Q: The target is a tautomerase from Photobacterium: MPIVNIQYIDSITDHQKRQVIEQVTEVMVKVLNKKPESTYIVLQQIETENWGVNGQTVSDRRNNN

The starting design is an 81-residue minibinder: DNDDENDVAIEIEIEYDEDGEEYIPIIGINKNGKAIYASLKRGDEFKELDVSKLKAKVSKDDIAKVIVKHTKLALEEVKKQ

Computed backbone of the complex, before any changes:
């Protein structure tokens, strides 16, 4: 069962979410010959406090120049 | 300043092979809509992909197109392996 996990920081509109889900599914079908009915797309917005790099949140990295 | 260029703002992971026999791509994209890392994973093997192969001609303000075009480019690179 293919799954595409997409985490992103900047919010996107509901229309853009539909666009991503529709078009990424189409890519999976056309490039990998997957069945759309068993292709999963997960979109998850991540607040900068919840994304860590090198032991720091993105929020701290942006504030600690 | 250039810290944002090195920080991932979007990560895409495509998990389509449970048996670990094909490469699966993991792509990080910065706030400017440019790929800054890409890894191909097969079982325990990791290979870095040259991010210059993932150049999508798309406005950074169109985040949906950034995601879709990078997904397609990454999968096309997987098929070359």
């Amino acid at each position: 069962m293919p799954i595409v996990n997409i985490q992103y920081i900047d919010s996107i509109t509901d229309h853009q979410k539909r666009q991503v889900i529709e078009q990424v599914t189409e890519v999976m079908v056309k490039v990998l010959n997957k069945k759309p009915e068993s292709t999963y797309i997960v979109l998850q917005q991540i607040e900068t406090e919840n994304w860590g790099v090198n032991g720091q949140t993105v929020s701290d990295r942006r504030n600690n120049n | 300043d250039n810290d944002d260029e090195n920080d991932v703002a979007i990560e895409i992971e495509i998990e389509y092979d449970e048996d670990g026999e094909e490469y699966i791509p993991i792509i990080g994209i910065n706030k400017n809509g440019k790929a800054i890392y890409a890894s191909l994973k097969r079982g325990d093997e990791f290979k870095e992909l040259d991010v210059s192969k993932l150049k999508a001609k798309v406005s950074k303000d169109d985040i949906a197109k950034v995601i879709v075009k990078h997904t397609k480019l990454a999968l096309e690179e997987v098929k070359k392996q």

How does it sit?

A: All structures and effects on binding here are computed, not measured. The binder's first strand pairs with the target through backbone hydrogen bonds, from binder A9, E11, E13 and E15 to target I9, Q7, N5 and I3. A binder helix lies along target Q16 to L32, and binder D7 forms a salt bridge with target R61. This is the first working design, and each mutant is made from and compared with the current one.

Q: Is replacing Y with K at position 16 and K with E at 79 likely to harm binding?

A: Yes, it is predicted to be very harmful. Binder Y16 rests against target P2, L32 and K34, whereas lysine finds no lasting partner. Position 79 loses its hydrogen bond to target V31, the binder shifts, and some strand pairing goes. Losing the ring plausibly matters, but neither replacement is isolated.

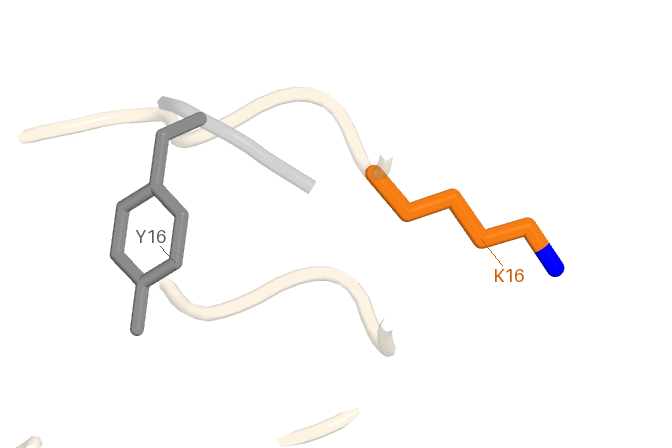
Y to K at 16, with the old binder overlaid on the new pose and no target residue near enough to draw; close-ups show old side chains gray, new ones orange and target residues blue. Here and below, any dashes link polar atoms that lie close in one sampled model; the description keeps to bonds found in a majority of the models.

Q: Does binding survive K to E at 65 and L to S at 75 intact?

A: No, predicted binding weakens sharply, and the binder cannot be placed reliably. Binder K65 has no stable contact to lose, but L75 covers target V31 and L32. Small, polar serine probably suits that hydrophobic patch poorly.

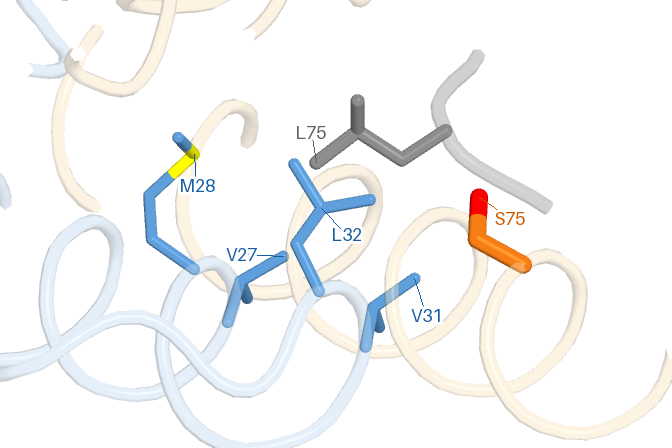
L to S at 75, overlaid on the earlier pose, with target V27, M28, V31 and L32.

Q: After I to D at 14 and E to A at 15, does the binder attach better?

A: No, it is predicted to attach far less well. Binder I14 nestles against target V4 and M28, while aspartate only grazes target M1 and P2. Position 15 loses its backbone bond to target I3, and the binder shifts. The cost of burying a charge is a likely cause.

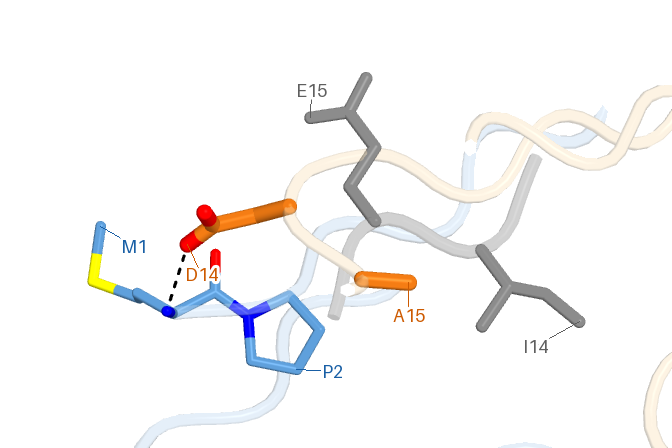
I to D at 14 and E to A at 15 near target M1 and P2, with the old binder overlaid on the new pose.

Q: Is K to H at 31 with K to R at 72 enhancing, neutral or detrimental for affinity?

A: Strongly detrimental, as modelled. Arginine keeps the contact with target V27. Binder K31 lies against target R62 despite their like charges, and histidine gives that up. These contacts hardly explain so large a drop.

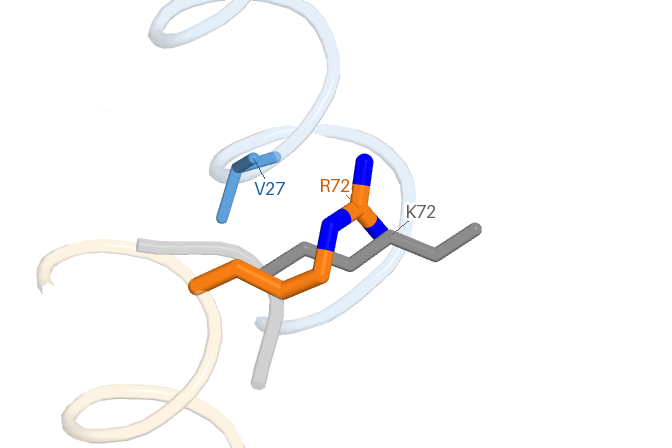
K to R at 72 beside target V27.

Q: Are I to P at 63 and K to L at 79 likely to be harmful?

A: No, they are predicted to be beneficial, and this becomes the working design. Proline keeps the contact with target I12 and adds target Q16. Leucine trades lysine's contacts with target V31 for packing against target L32, plausibly a good hydrophobic match. Neither can be credited alone.

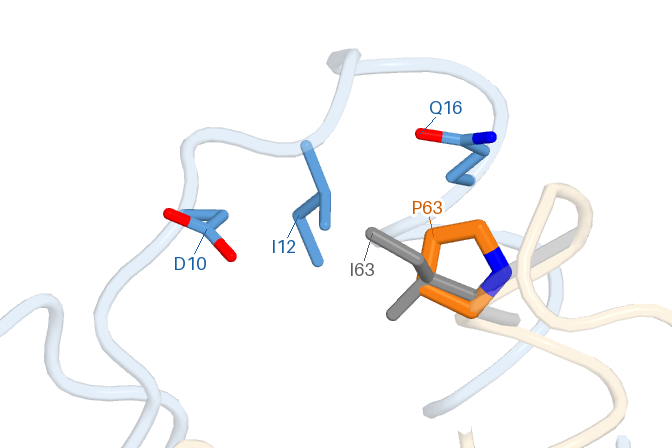
I to P at 63 with target D10, I12 and Q16.

Q: Does binding hold up with E to Y at 11 and K to A at 65?

A: Yes, and it is predicted to improve, so both carry forward. Like glutamate, tyrosine pairs with the backbone of target Q7 and touches target W51, but its ring may suit tryptophan better. Position 65 still has no stable contact, while binder I10 gains one with target Y8.

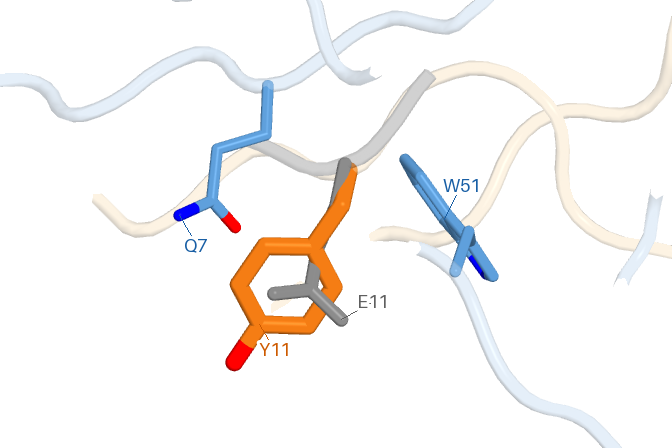
E to Y at 11 with target Q7 and W51.

Q: Does the binder attach better with D to N at 3, E to F at 18 and L to K at 75?

A: No, modelled attachment is much weaker. Position 3 stays unengaged, and position 18 loses its hydrogen bond and packing with target M1. Lysine still reaches target L32, but its charge is probably unwelcome on that nonpolar surface.

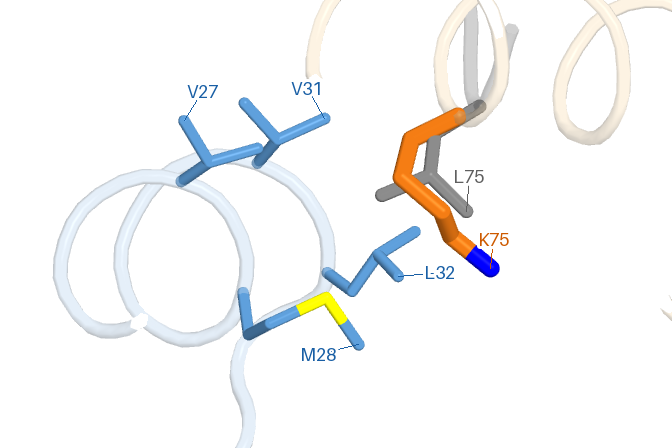
L to K at 75 with target V27, M28, V31 and L32.

Q: How would you classify D to E at 7, I to T at 26 and T to I at 71?

A: As enhancing predicted affinity, and all three enter the working design. The longer glutamate bridges to both R61 and R62 of the target and lies against its V58. Isoleucine packs against target V24, which threonine only brushes. Either gain could contribute; position 26 has no lasting contact before or after.

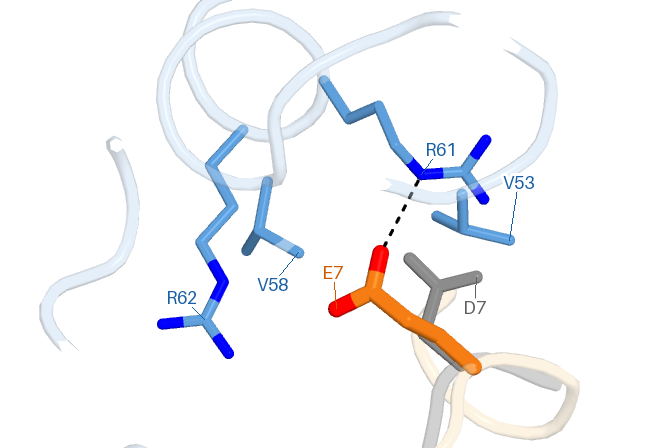
D to E at 7 with target V53, V58, R61 and R62.

Q: Is harm likely from Y to W at 11, P to I at 63 and I to V at 71?

A: No, the prediction is neutral, and the working design stays. Tryptophan keeps the contacts with target Q7 and W51, and valine still meets target V24. Isoleucine holds target I12 but loses Q16, so proline appears dispensable.

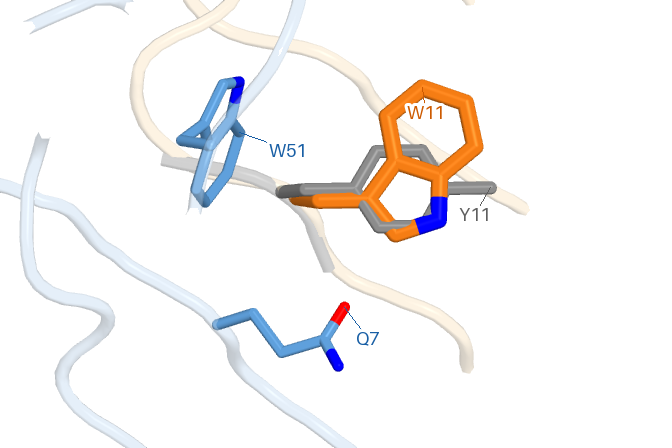
Y to W at 11 with target Q7 and W51.

Q: Does binding come through I to V at 71 and K to I at 72 intact?

A: No, it is predicted to weaken. Contacts with target V24 and V27 persist, though binder D17 and E18 lose their bonds to target K34 as binder E22 gains one. Since the previous mutant tolerates the valine, suspicion falls on position 72, but its contacts offer no explanation.

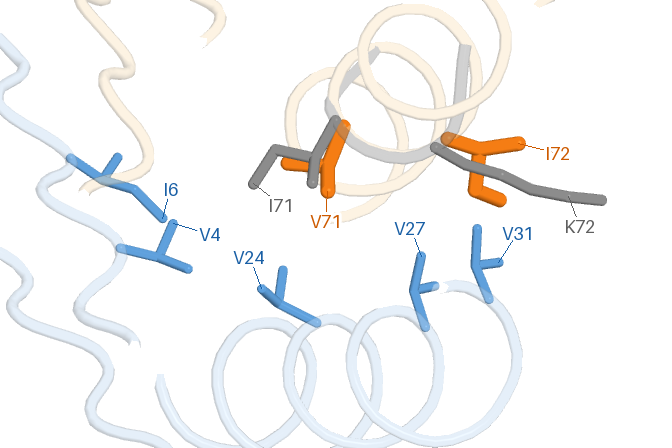
I to V at 71 and K to I at 72 with target V4, I6, V24, V27 and V31.

Q: Is attachment better after D to E at 4, E to D at 7 and P to G at 63?

A: No, it is computed to be about as before. Aspartate keeps only the bridge to target R61, while the new binder E4 takes up target R62, perhaps compensating. Glycine merely skims target I12 and Q16. Nothing carries forward.

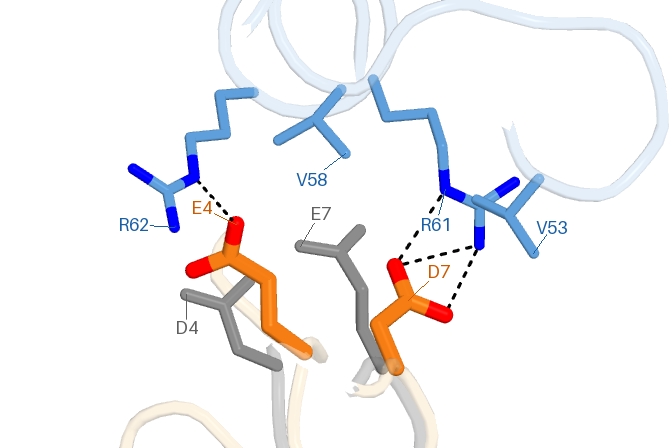
E to D at 7 and D to E at 4 with target V53, V58, R61 and R62.

Q: What is the effect on affinity of E to N at 7, K to L at 31 and K to R at 72?

A: Severely detrimental, by prediction. Uncharged asparagine loses the salt bridges to target R61 and R62, leucine only grazes target D10 and R62, and arginine retains target V27. The missing acid is a plausible cause, though losing binder K31 may also count.

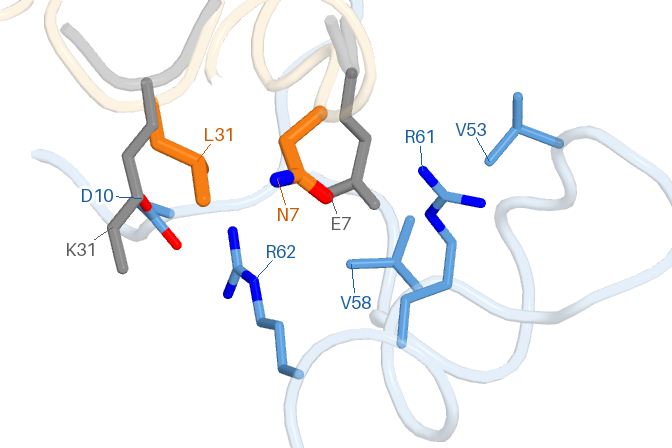
E to N at 7 and K to L at 31 with target D10, V58, R61 and R62.

Q: Are E to K at 7, K to V at 31 and A to V at 64 likely to hurt?

A: Yes, the expected harm to binding is large. Lysine forfeits both salt bridges and is probably repelled by the target arginines. Position 31 has no stable partner, and the backbone bond to target I9 goes. Binder V64 adds contacts with target Q19 and V20 without rescuing the mutant.

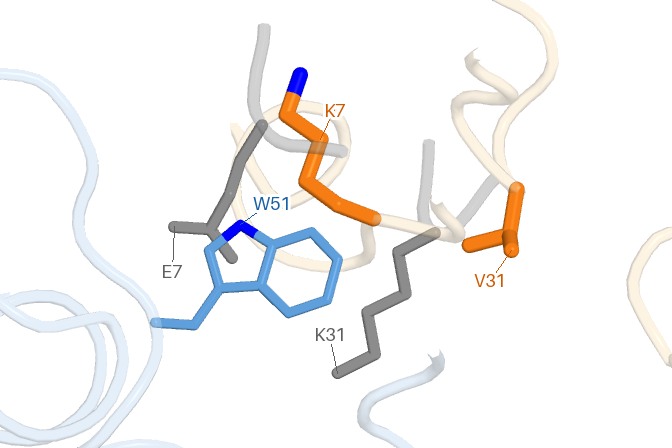
E to K at 7 and K to V at 31 with target W51, the old binder overlaid on the new pose.

Q: Does binding survive A to V at 9, E to Y at 15 and K to R at 72?

A: Yes, it is predicted to stay about level, so the working design stands. Both strand positions keep their backbone bonds, and valine adds packing against target I9. Arginine again meets target V27. Its tolerance here suggests that the earlier drop with histidine stems from position 31.

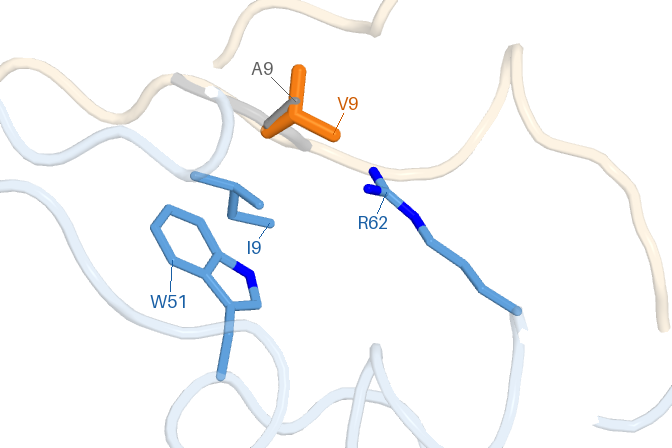
A to V at 9 with target I9, W51 and R62.

Q: Do D to N at 1 and E to Q at 15 make the binder attach better?

A: No, modelled attachment is much the same, and neither is kept. Asparagine just brushes target R61. Glutamine loses packing against target I3 but preserves the backbone bond, which seems to matter more than charge here.

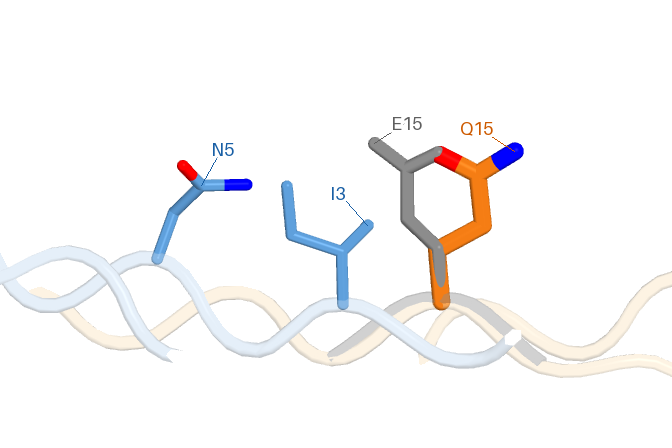
E to Q at 15 with target I3 and N5.

Q: Is E to D at 7 with A to T at 9 enhancing, neutral or detrimental?

A: Neutral for predicted affinity, leaving the working design unchanged. Aspartate bridges only to target R61, while threonine keeps its backbone bond and adds packing with target I9. One salt bridge may be enough in this setting.

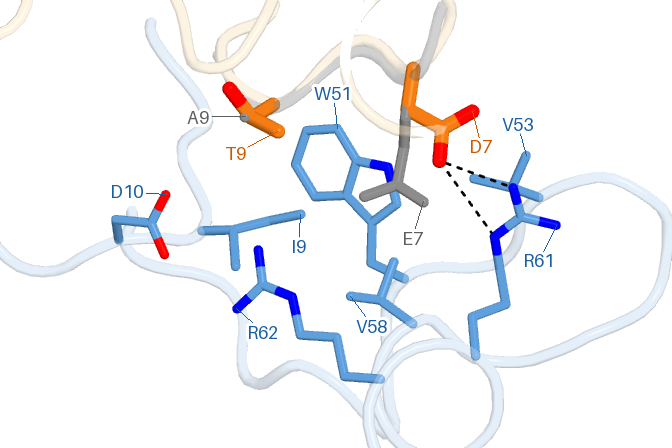
A to T at 9 and E to D at 7 with target I9, W51, R61 and R62.

Q: Is binding likely to suffer from E to A at 13, E to L at 15 and E to Q at 76?

A: Yes, it is predicted to suffer greatly, with no dependable bound arrangement. In the working design, E13 and E15 pair with target N5 and I3, and E76 grazes target V31. The new residues could still form backbone bonds, so the cause is unclear; removing three charges might unsettle the binder.

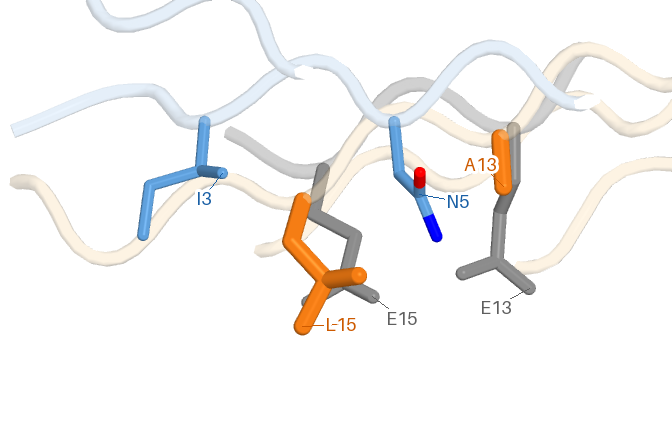
E to L at 15 and E to A at 13 with target I3 and N5.

Q: Does binding stay intact with E to Q at 18, P to L at 63 and E to Y at 76?

A: Yes, computed binding is about the same, and none is adopted. Glutamine loses the salt bridge to target K34, leucine keeps target I12, and tyrosine settles against target V31. Gains and losses may cancel.

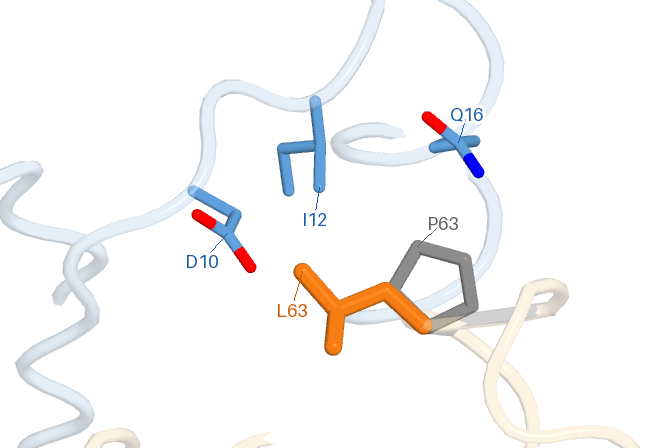
P to L at 63 with target D10, I12 and Q16.

Q: After E to D at 7, P to K at 63 and L to K at 79, does the binder attach better?

A: No, it is predicted to attach less well. Aspartate retains only target R61, a change tolerated earlier. Binder K63 keeps target I12 but loses Q16, and binder K79 regains the hydrogen bond to target V31. Positive charges beside these nonpolar residues are the likelier problem.

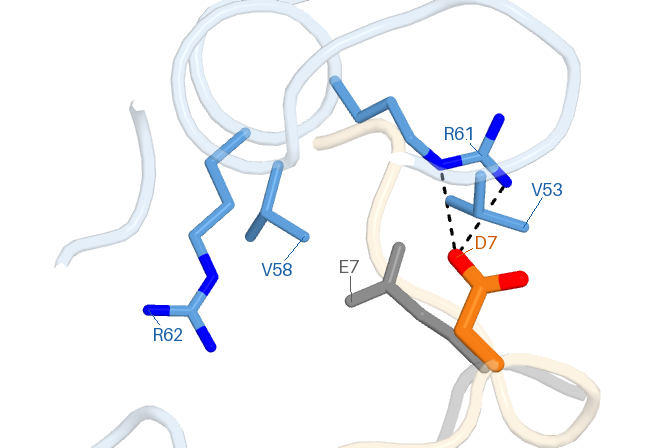
E to D at 7 with target V53, V58, R61 and R62.

Q: Which design is best overall?

A: The working design carrying E7, Y11, T26, P63, A65, I71 and L79, which has a confidently modelled interface and is predicted to bind far better than the start: DNDDENEVAIYIEIEYDEDGEEYIPTIGINKNGKAIYASLKRGDEFKELDVSKLKAKVSKDDPAAVIVKHIKLALEEVLKQ

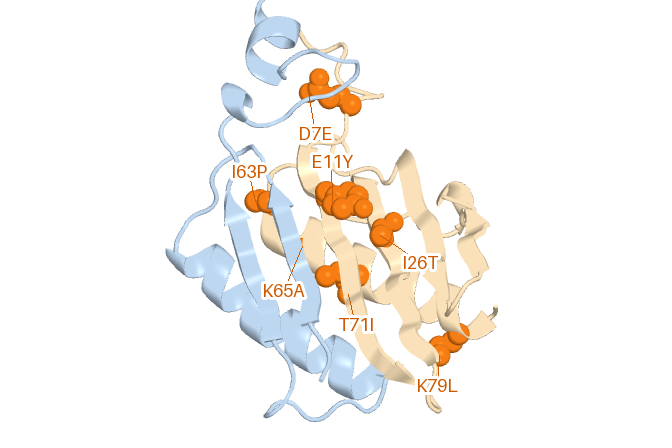
The final complex, with the target pale blue, the binder pale orange and side chains that differ from the start as orange spheres.

Q: What does this target want from a binder?

A: The predictions favor a strand paired through binder positions 9, 11, 13 and 15, with an aromatic at 11 against target W51. They favor hydrophobic cover from binder I14 on target V4 and M28, binder Y16 and L75 around target L32, and a branched nonpolar residue at 71 on target V24. They also favor an acid at 7 facing target R61 and, for less evident reasons, lysine at 31 and a positive residue at 72. Position 63 accepts several uncharged side chains.

They disfavor charged or small polar residues at 14, 16 and 75, losing the acid at 7, lysines at 63 and 79 together, and removing the acids at 13, 15 and 76 at once. Every mutant combines replacements, so these preferences for individual positions remain inferences.